User: The target is an alphaproteobacterial alkaline proteinase inhibitor/outer membrane lipoprotein Omp19 domain-containing protein, possibly just one domain: MPVAEQEEFVMPSGNIGCIFTPAGGTATYQPEDGGPELSCDIIAPRYVRATLGRSGVAMINREVRDPSCCSAAPVLEYGATWSGGPFSCISERTGLSCRRDDGHAFVLSRGRISAD

The starting binder is a nanobody: QVQLQESGGGLVQAGGSLRLSCAASGSDIDLIGGGWYRQAPGKQRELVAHSGPFGGTNYADSVKGRFTISRDNAKNTVYLQMNSLKPEDTAVYYCNAKLVDTDDDSDDYWGQGTQVTVSS

Co-folded model of the target and the binder:
């Protein structure tokens, strides 16, 4: 029987990495809202996690206690896009921009962190 | 300009402990990963421990359970706690630091090395 799996990717510098969890979660991880979920971490200058869930605004967590992401993830090269479930991301030298199909989005970069 | 300053090496008796530190300095850079390598006389440089950008760690089999790598990203510093030291741990230990700049470019930097000598 197929097992639902997360997808991971990192930006070329390694400063930003993301995990996508499909709706219903996986054997080892269940989003609180039932998924789907896109969660991206930026390491520098401070560790921050941005999350888009099944619905609602993107959430920013500036108090991540156990940073763990993306140990063997493929690189999303600058200029490329990634898509999974209702989410899509664009990788650029200026940062990572991700959105859900209803318009809610976040941006992660060393100089700017935003969500709406 | 980036500089790495290693400290904490020296002479210790077998069974003892040492803590290595590697602090990166430079303007507008941040630590996002790091590791420790070692080279004994007549041998190739080998990985001892690596702390990946997102928290994963990897250790040489010969040091598992005895050495612990850690990072303090706010201080741009990588640490190696070395416990239960053995004479075969004697080597020059080199710090590797992965640093990112303001243009989202990253590179690896190397320290000058610090001698660890474990006497029996």
């Amino acid at each position: 029987m197929p097992v639902a799996e997360q997808e991971e990717f990192v930006m070329p510098s390694g400063n930003i990495g993301c995990i996508f969890t499909p709706a219903g979660g996986t054997a080892t991880y269940q989003p609180e809202d039932g998924g789907p979920e896109l969660s991206c971490d930026i390491i520098a200058p401070r560790y921050v996690r941005a999350t888009l869930g099944r619905s609602g605004v993107a959430m920013i967590n500036r108090e991540v206690r156990d940073p763990s992401c993306c140990s063997a993830a493929p690189v999303l090269e600058y200029g490329a896009t990634w898509s999974g479930g209702p989410f899509s991301c664009i990788s650029e030298r200026t940062g990572l921009s991700c959105r859900r199909d209803d318009g809610h989005a976040f941006v992660l970069s060393r100089g700017r962190i935003s969500a709406d | 300009q980036v500089q790495l300053q290693e400290s904490g090496g020296g002479l210790v008796q077998a069974g003892g402990s040492l803590r290595l530190s590697c602090a990166a300095s430079g303007s507008d850079i941040d630590l996002i990963g790091g590791g420790w390598y070692r080279q004994a006389p007549g041998k190739q440089r080998e990985l001892v421990a690596h702390s990946g950008p997102f928290g994963g760690t990897n250790y040489a089999d010969s040091v598992k359970g005895r050495f612990t790598i850690s990072r303090d990203n706010a201080k741009n510093t990588v640490y190696l706690q070395m416990n239960s030291l053995k004479p075969e741990d004697t080597a020059v230990y080199y710090c590797n630091a992965k640093l990112v700049d303001t243009d989202d470019d990253s590179d690896d930097y190397w320290g000058q090395g610090t001698q660890v000598t474990v006497s029996s």

Where do they meet?

Advisor: With each chain numbered sequentially, not by an antibody scheme, binder Phe54 in CDR2 rests against target Ile16, Gly17, Asp41, Ile43, Cys69 and Cys70. CDR1 covers a neighboring patch, including target Asn15, Ala44 and Pro45. The acidic CDR3 meets target Ser13, Tyr78, Arg93 and Arg110. All structures and binding effects here are computed, not measured.

User: Rank Ile32Tyr against the parent sequence, meaning the best design so far. Which is predicted to bind more strongly?

Advisor: Binder Ile32, in CDR1, nestles against target Gly14, Asn15 and Ile43. The parent sequence is predicted to bind more strongly. The candidate has no reliable pose, but tyrosine's ring may be too bulky here.

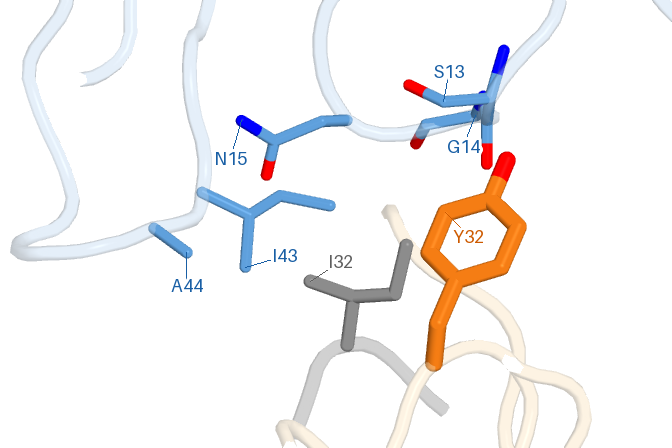
Ile32Tyr is overlaid on the parent pose near target Gly14, Asn15 and Ile43, with the old side chain gray, the new one orange and target residues blue. Dashes in these pictures mark polar contacts in a single prediction; the text goes by what most predictions agree on, which may be fewer bonds.

User: What happens to binding with Pro53Leu?

Advisor: Binder Pro53, in CDR2, grazes target Gly14 and Ile43. Predicted binding goes down. Leucine's placement is uncertain, though its larger side chain could crowd the surface beside binder Phe54.

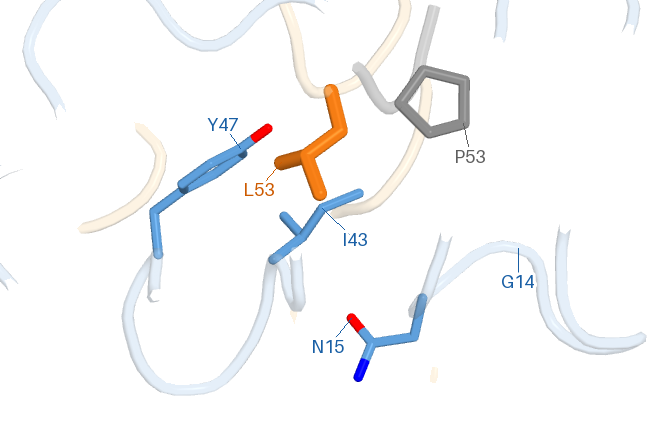
Pro53Leu is overlaid on the parent pose near target Gly14, Asn15, Ile43 and Tyr47.

User: Estimate whether Ile32Pro improves, impairs or maintains binding.

Advisor: The isoleucine lies against target Gly14, Asn15 and Ile43. The edit is expected to impair binding. No dependable pose emerges; proline may restrict CDR1's backbone while filling the space poorly.

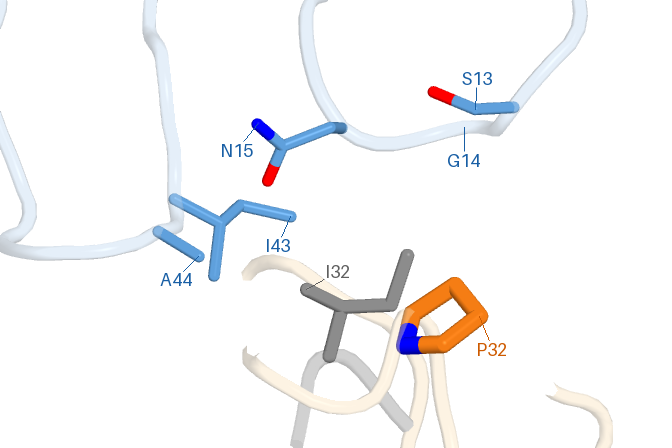
Ile32Pro is overlaid on the parent pose beside target Gly14, Asn15 and Ile43.

User: How does Thr102Ile rank against the parent sequence?

Advisor: Thr102, in CDR3, only brushes target Arg110. The candidate is predicted to be stronger and becomes the parent sequence. Ile102 makes similarly faint contact, but binder Asp103 gains a backbone hydrogen bond to target Arg93, and binder Asp104 settles against target Tyr78. Binder Val100 loses its packing with target Asn15. The benefit may come from a repositioned loop.

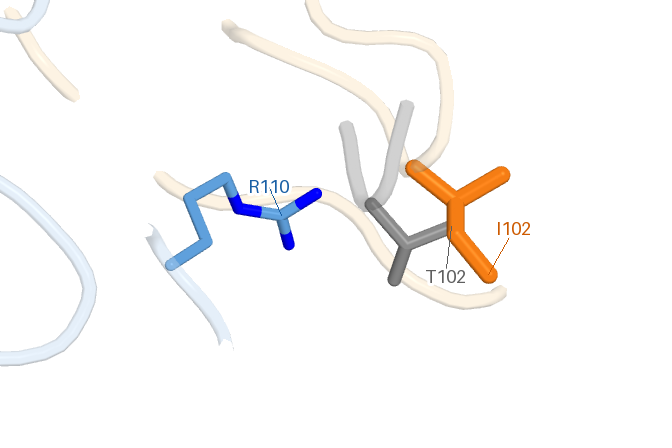
Thr102Ile is shown beside target Arg110.

User: What does Ile29Val do to binding?

Advisor: Ile29, in CDR1, has marginal contact with target Arg110. Modelled binding falls. Valine keeps that contact, while binder Asp104 loses its packing against target Tyr78, suggesting an indirect effect.

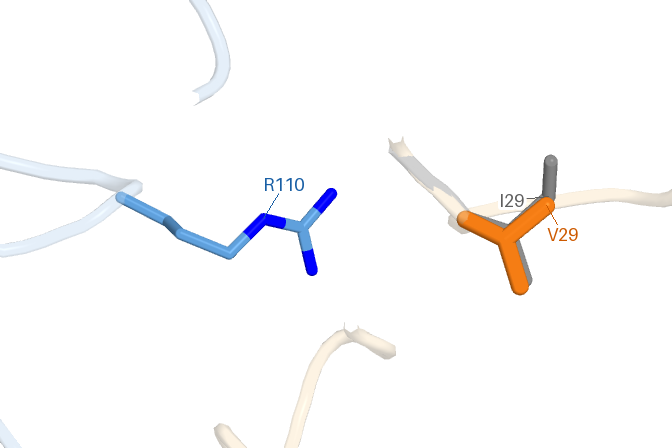
Ile29Val is shown near target Arg110.

User: Would Ile32Val improve, impair or maintain binding?

Advisor: Binder Ile32 now rests on target Asn15 and Ile43. The edit is predicted to impair binding severely, and the candidate cannot be placed reliably. Valine is only one carbon smaller, so reach may matter in this setting.

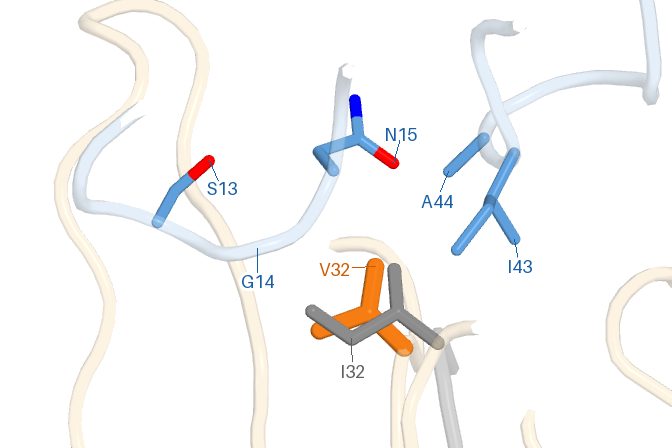
Ile32Val is shown with target Gly14, Asn15 and Ile43.

User: Which is predicted to bind more strongly, Asp104Leu or the parent sequence?

Advisor: Asp104, in CDR3, hydrogen-bonds to target Ser13 and Tyr78, also engaging that tyrosine through packing and a backbone hydrogen bond. The parent sequence is computed to be far stronger. The candidate's pose is unresolved, but leucine's side chain cannot accept hydrogen bonds, which probably makes it unsuitable for this polar patch.

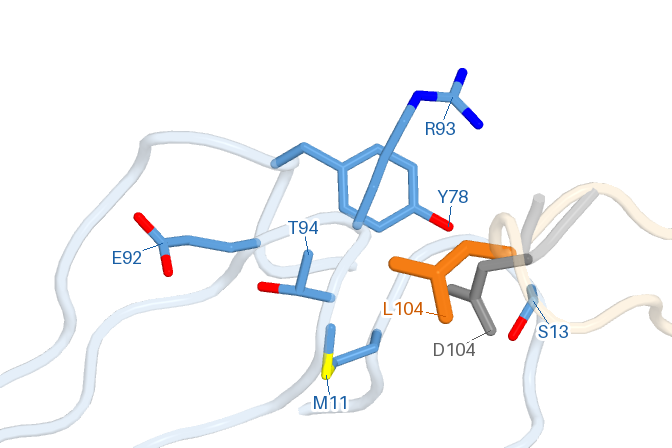
Asp104Leu is overlaid on the parent pose among target Ser13, Tyr78 and Arg93.

User: What happens with Asp30Gly + Gly56Ser + Asp105Glu?

Advisor: Asp30, in CDR1, lies against target Ala44 and Pro45 and forms a salt bridge with target Arg110. Gly56, in CDR2, has no consistent partner, and Asp105, in CDR3, pairs with target Arg93. Predicted binding stays put, and the edits are not kept.

Gly30 gives up the packing and salt bridge, Ser56 stays unengaged, and Glu105 preserves its charge pair. Binder Ile102 gains packing against target Arg110, while hydrogen bonds from binder Asp103 to target Arg93 and binder Ser106 to target Ser13 disappear. These changes may offset one another.

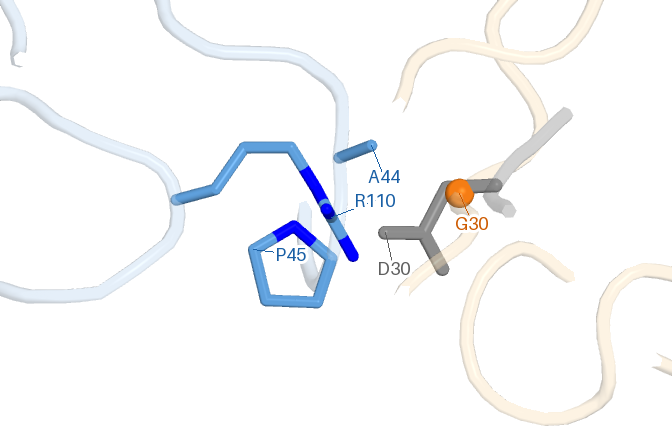
Asp30Gly is shown with target Ala44, Pro45 and Arg110.

User: Estimate the effect of Asp30Trp.

Advisor: The aspartate contacts target Ala44 and Pro45 and pairs with target Arg110. The edit is expected to improve binding and is carried forward. Trp30 lies against all of those residues, its broad ring plausibly suiting their nonpolar portions. Target Arg110 also gains a backbone hydrogen bond with binder Ile102, plus packing and a salt bridge with binder Asp104, so its charge still has a partner.

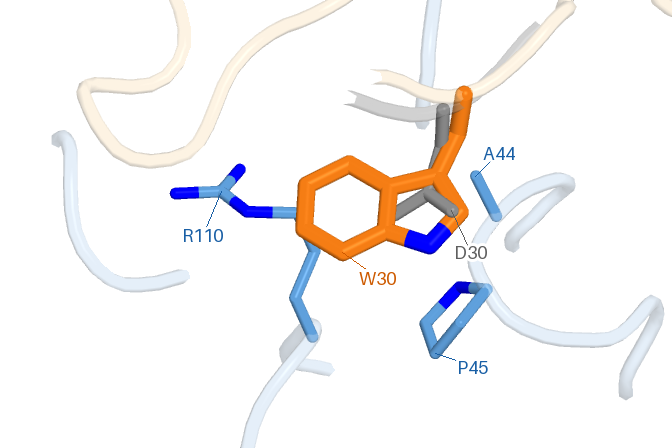
Asp30Trp is shown with target Ala44, Pro45 and Arg110.

User: With Trp30 present, how does Ile32Val rank?

Advisor: Binder Ile32 still touches target Asn15 and Ile43. The parent sequence is predicted to bind much more strongly. Valine keeps the packing against target Ile43 but loses Asn15, consistent with its shorter reach.

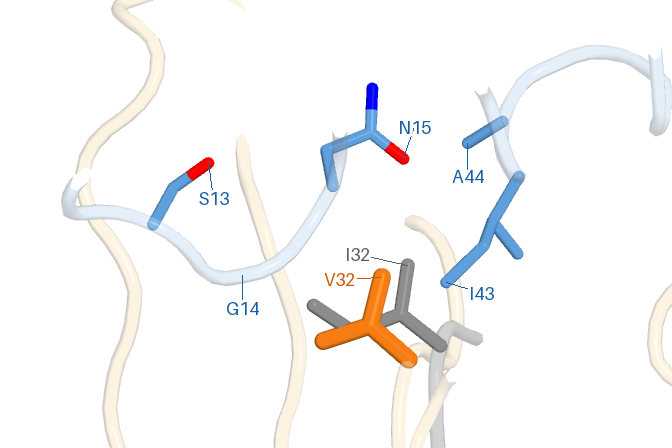
Ile32Val is shown beside target Asn15 and Ile43.

User: What happens to binding with Pro53Gly + Asp103Gly + Asp105Glu?

Advisor: Binder Pro53 skims target Gly14, Ile43 and Tyr47. In CDR3, Asp103's backbone and Asp105's charge both engage target Arg93. Computed binding is about unchanged, so the parent sequence stays. Gly53 still skims target Ile43 and Tyr47, and the links to target Arg93 survive, presumably because glycine supplies the backbone and glutamate the charge.

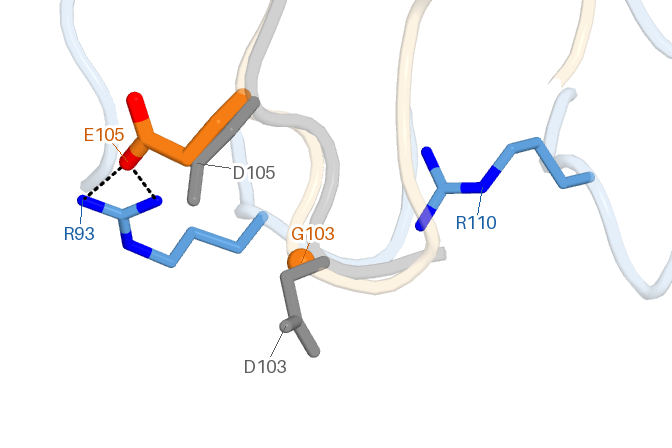
Asp103Gly + Asp105Glu is shown with target Arg93 and Arg110.

User: Does Trp30Asp + Gly33Ser + Asp103Gly improve, impair or maintain binding?

Advisor: Binder Trp30 covers target Ala44, Pro45 and Arg110, Gly33 in CDR1 has no lasting contact, and binder Asp103's backbone bonds to target Arg93. The combination is predicted to maintain binding and is not adopted.

Ser33 stays unengaged, and Asp30 touches target Ala44. Target Arg110 trades its links to binder Ile102 and Asp104 for other binder partners: a salt bridge with Asp30, backbone hydrogen bonds with Gly103 and Asp28, and packing with Val100. Binder Pro53 also settles against target Gly14. The exchange may be roughly even.

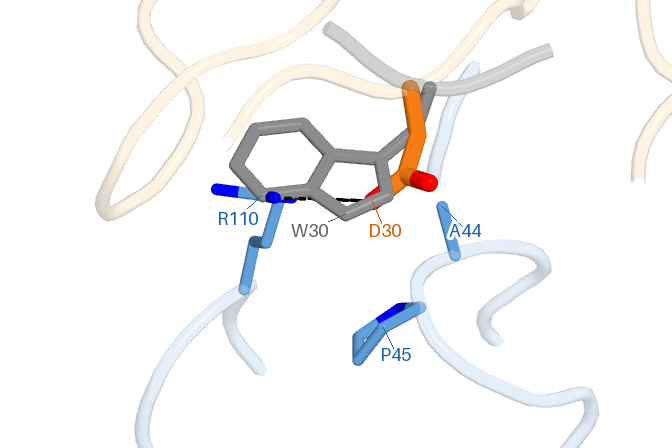
Trp30Asp is shown with target Ala44, Pro45 and Arg110.

User: Rank Ile29Val + Pro53Gly + Asp105Glu against the parent sequence.

Advisor: Binder Ile29 now has no regular target partner, Pro53 lightly touches target Gly14, Ile43 and Tyr47, and binder Asp105 pairs with target Arg93. The candidate appears stronger in the predictions, and all three edits join the parent sequence.

Val29 remains unengaged, Gly53 brushes target Ile43 and Tyr47, and Glu105 keeps the salt bridge. These contacts do not explain the gain, and no single edit can take the credit.

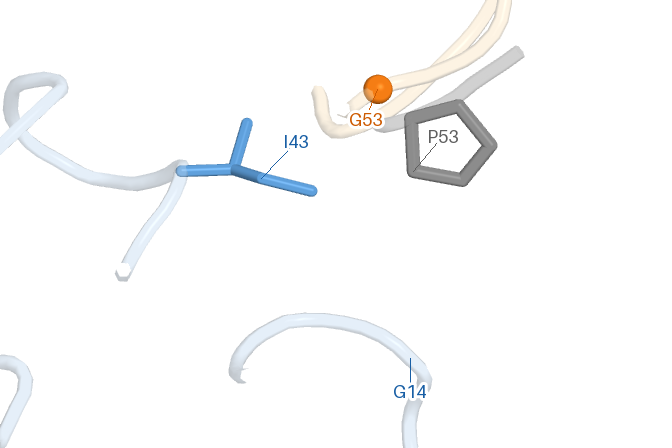
Pro53Gly is shown near target Gly14 and Ile43.

User: What happens with Ile32Val in this background?

Advisor: The isoleucine again sits against target Asn15 and Ile43. Predicted binding goes down. Valine keeps both partners here, so a lost contact cannot explain it; the fit may simply be looser.

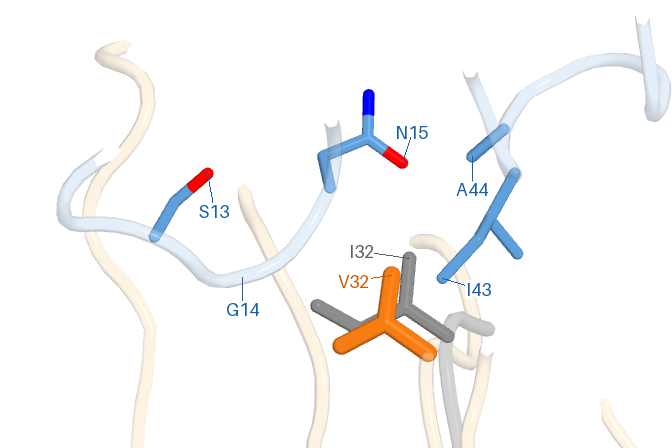
Ile32Val is shown next to target Asn15 and Ile43.

User: Estimate the effect of Asp107Glu.

Advisor: Asp107, in CDR3, has no persistent contact with the target. The edit is expected to maintain binding and is not kept. Glutamate also stays unengaged and carries the same charge, which probably explains the tie.

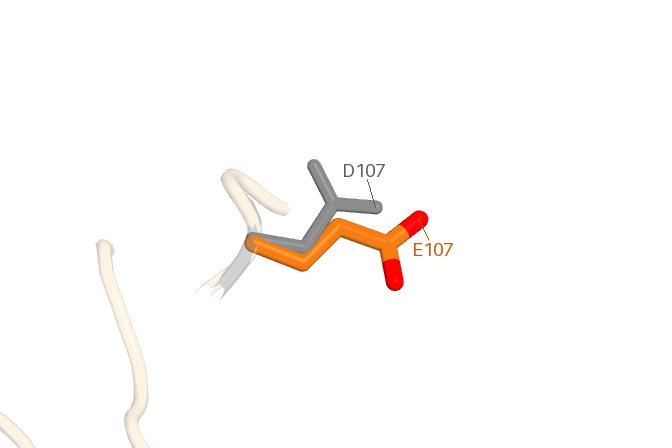
Asp107Glu is shown with no target residue close enough to be drawn.

User: How does Ile32Val + Asn58Asp + Asp103Gly rank?

Advisor: Binder Ile32 meets target Asn15 and Ile43, Asn58 in CDR2 has no stable contact, and binder Asp103's backbone bonds to target Arg93. The parent sequence is predicted to be far stronger. Without a trustworthy pose for the candidate, the loss cannot be traced to a particular contact or edit.

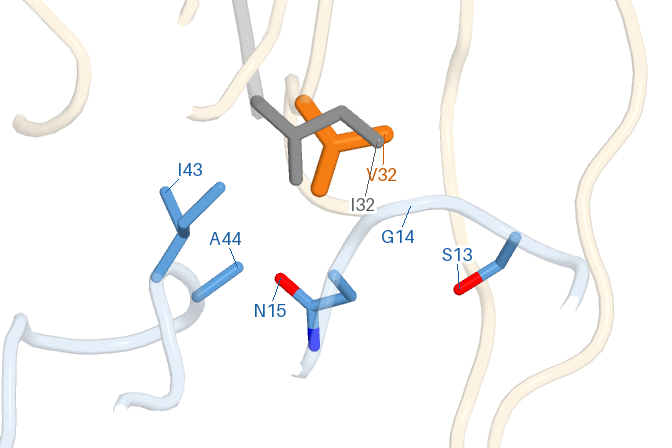
Ile32Val is shown near target Gly14, Asn15 and Ile43.

User: What happens with Trp30Gly + Ile32Val + Asp103Gly?

Advisor: Binder Trp30 covers target Ala44, Pro45 and Arg110, binder Ile32 meets target Asn15 and Ile43, and binder Asp103's backbone engages target Arg93. Modelled binding stays about level, and the parent sequence is retained.

Gly30 only grazes the target, and Val32 keeps just target Asn15. Target Arg110 loses its hydrogen bond with binder Ile102 and packing with binder Asp104, but bonds to the backbones of binder Gly103 and Asp28 and pairs with the latter's charge. Binder Lys98 gains a hydrogen bond to target Ser13, while binder Phe54 loses one to target Ser68. This rearrangement may offset valine's usual cost.

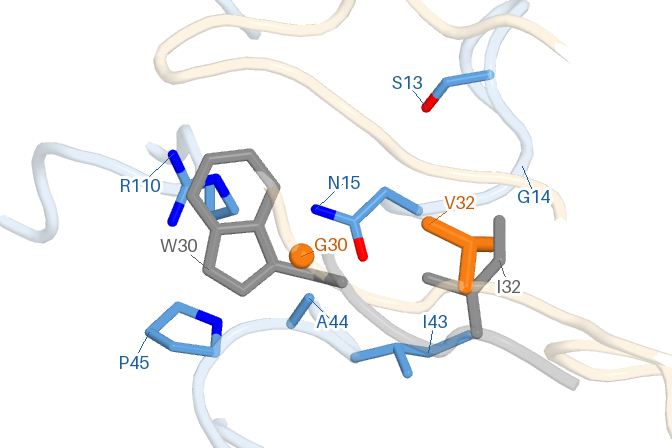
Trp30Gly + Ile32Val is shown with target Asn15, Ile43, Ala44, Pro45 and Arg110.

User: Estimate the effect of Gly53Asn + Gly55Asn + Ser106Tyr.

Advisor: In CDR2, Gly53 skims target Ile43 and Tyr47, and Gly55 brushes target Pro67. Ser106, in CDR3, rests on target Ser13 and hydrogen-bonds to its backbone. The combination is expected to impair binding greatly.

Asn53 bonds to target Gly14's backbone and lies against Ile43, while Asn55 meets target Ser71. Tyr106 covers target Pro12 and Ser13, bonding to the proline's backbone. However, binder Phe54 loses its backbone hydrogen bond with target Ser68 and its packing against Cys70. Larger neighbors may displace it, though no edit is isolated.

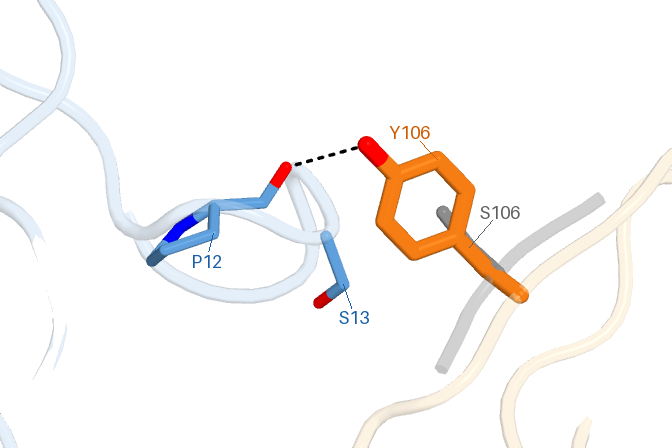
Ser106Tyr is shown with target Pro12 and Ser13.

User: Rank Asp103Gly alone against the parent sequence.

Advisor: Binder Asp103's backbone hydrogen-bonds to target Arg93. The parent sequence is predicted to be much stronger. Gly103 loses that bond and merely grazes target Arg93 and Arg110. Glycine may loosen the loop at a cost that depends on accompanying edits, since the combinations that tolerate it all keep a backbone bond from this position to one of those arginines.

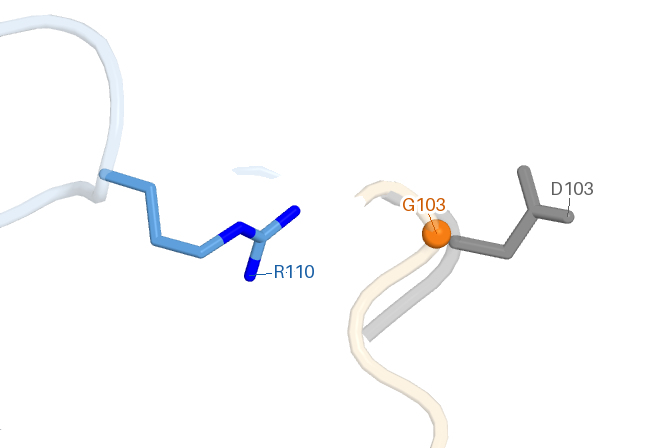
Asp103Gly is shown near target Arg110.

User: Which design is best overall?

Advisor: The one carrying Ile29Val + Asp30Trp + Pro53Gly + Thr102Ile + Asp105Glu is predicted to bind far better than the start, with a confidently modelled interface. Its sequence is: QVQLQESGGGLVQAGGSLRLSCAASGSDVWLIGGGWYRQAPGKQRELVAHSGGFGGTNYADSVKGRFTISRDNAKNTVYLQMNSLKPEDTAVYYCNAKLVDIDDESDDYWGQGTQVTVSS

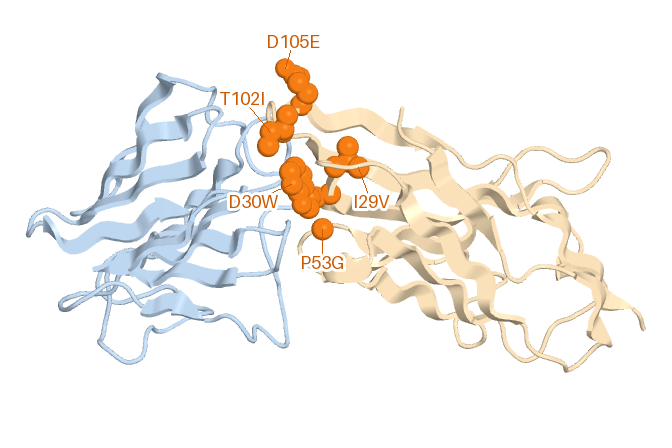
The whole final complex is shown with the target pale blue, the binder pale orange and side chains that differ from the start as orange spheres.

User: What does this target want from a binder?

Advisor: The predictions favor nonpolar packing from CDR1 and CDR2: a broad tryptophan at binder position 30 over target Ala44, Pro45 and Arg110, and isoleucine at 32 against target Asn15 and Ile43. Binder Phe54 packs extensively, though no candidate tests a replacement.

In CDR3, they favor isoleucine at 102 followed by a polar, acidic stretch. Binder Asp104 engages target Ser13, Tyr78 and Arg110, binder Asp103's backbone and an acid at 105 hold target Arg93, and binder Ser106 bonds to target Ser13.

They disfavor tyrosine, proline or valine at binder position 32, leucine at 53 or 104, and enlarging 53, 55 and 106 together. Ile29Val and Asp103Gly each lower predicted binding alone yet are tolerated in some combinations, so each edit needs judging in the sequence that carries it.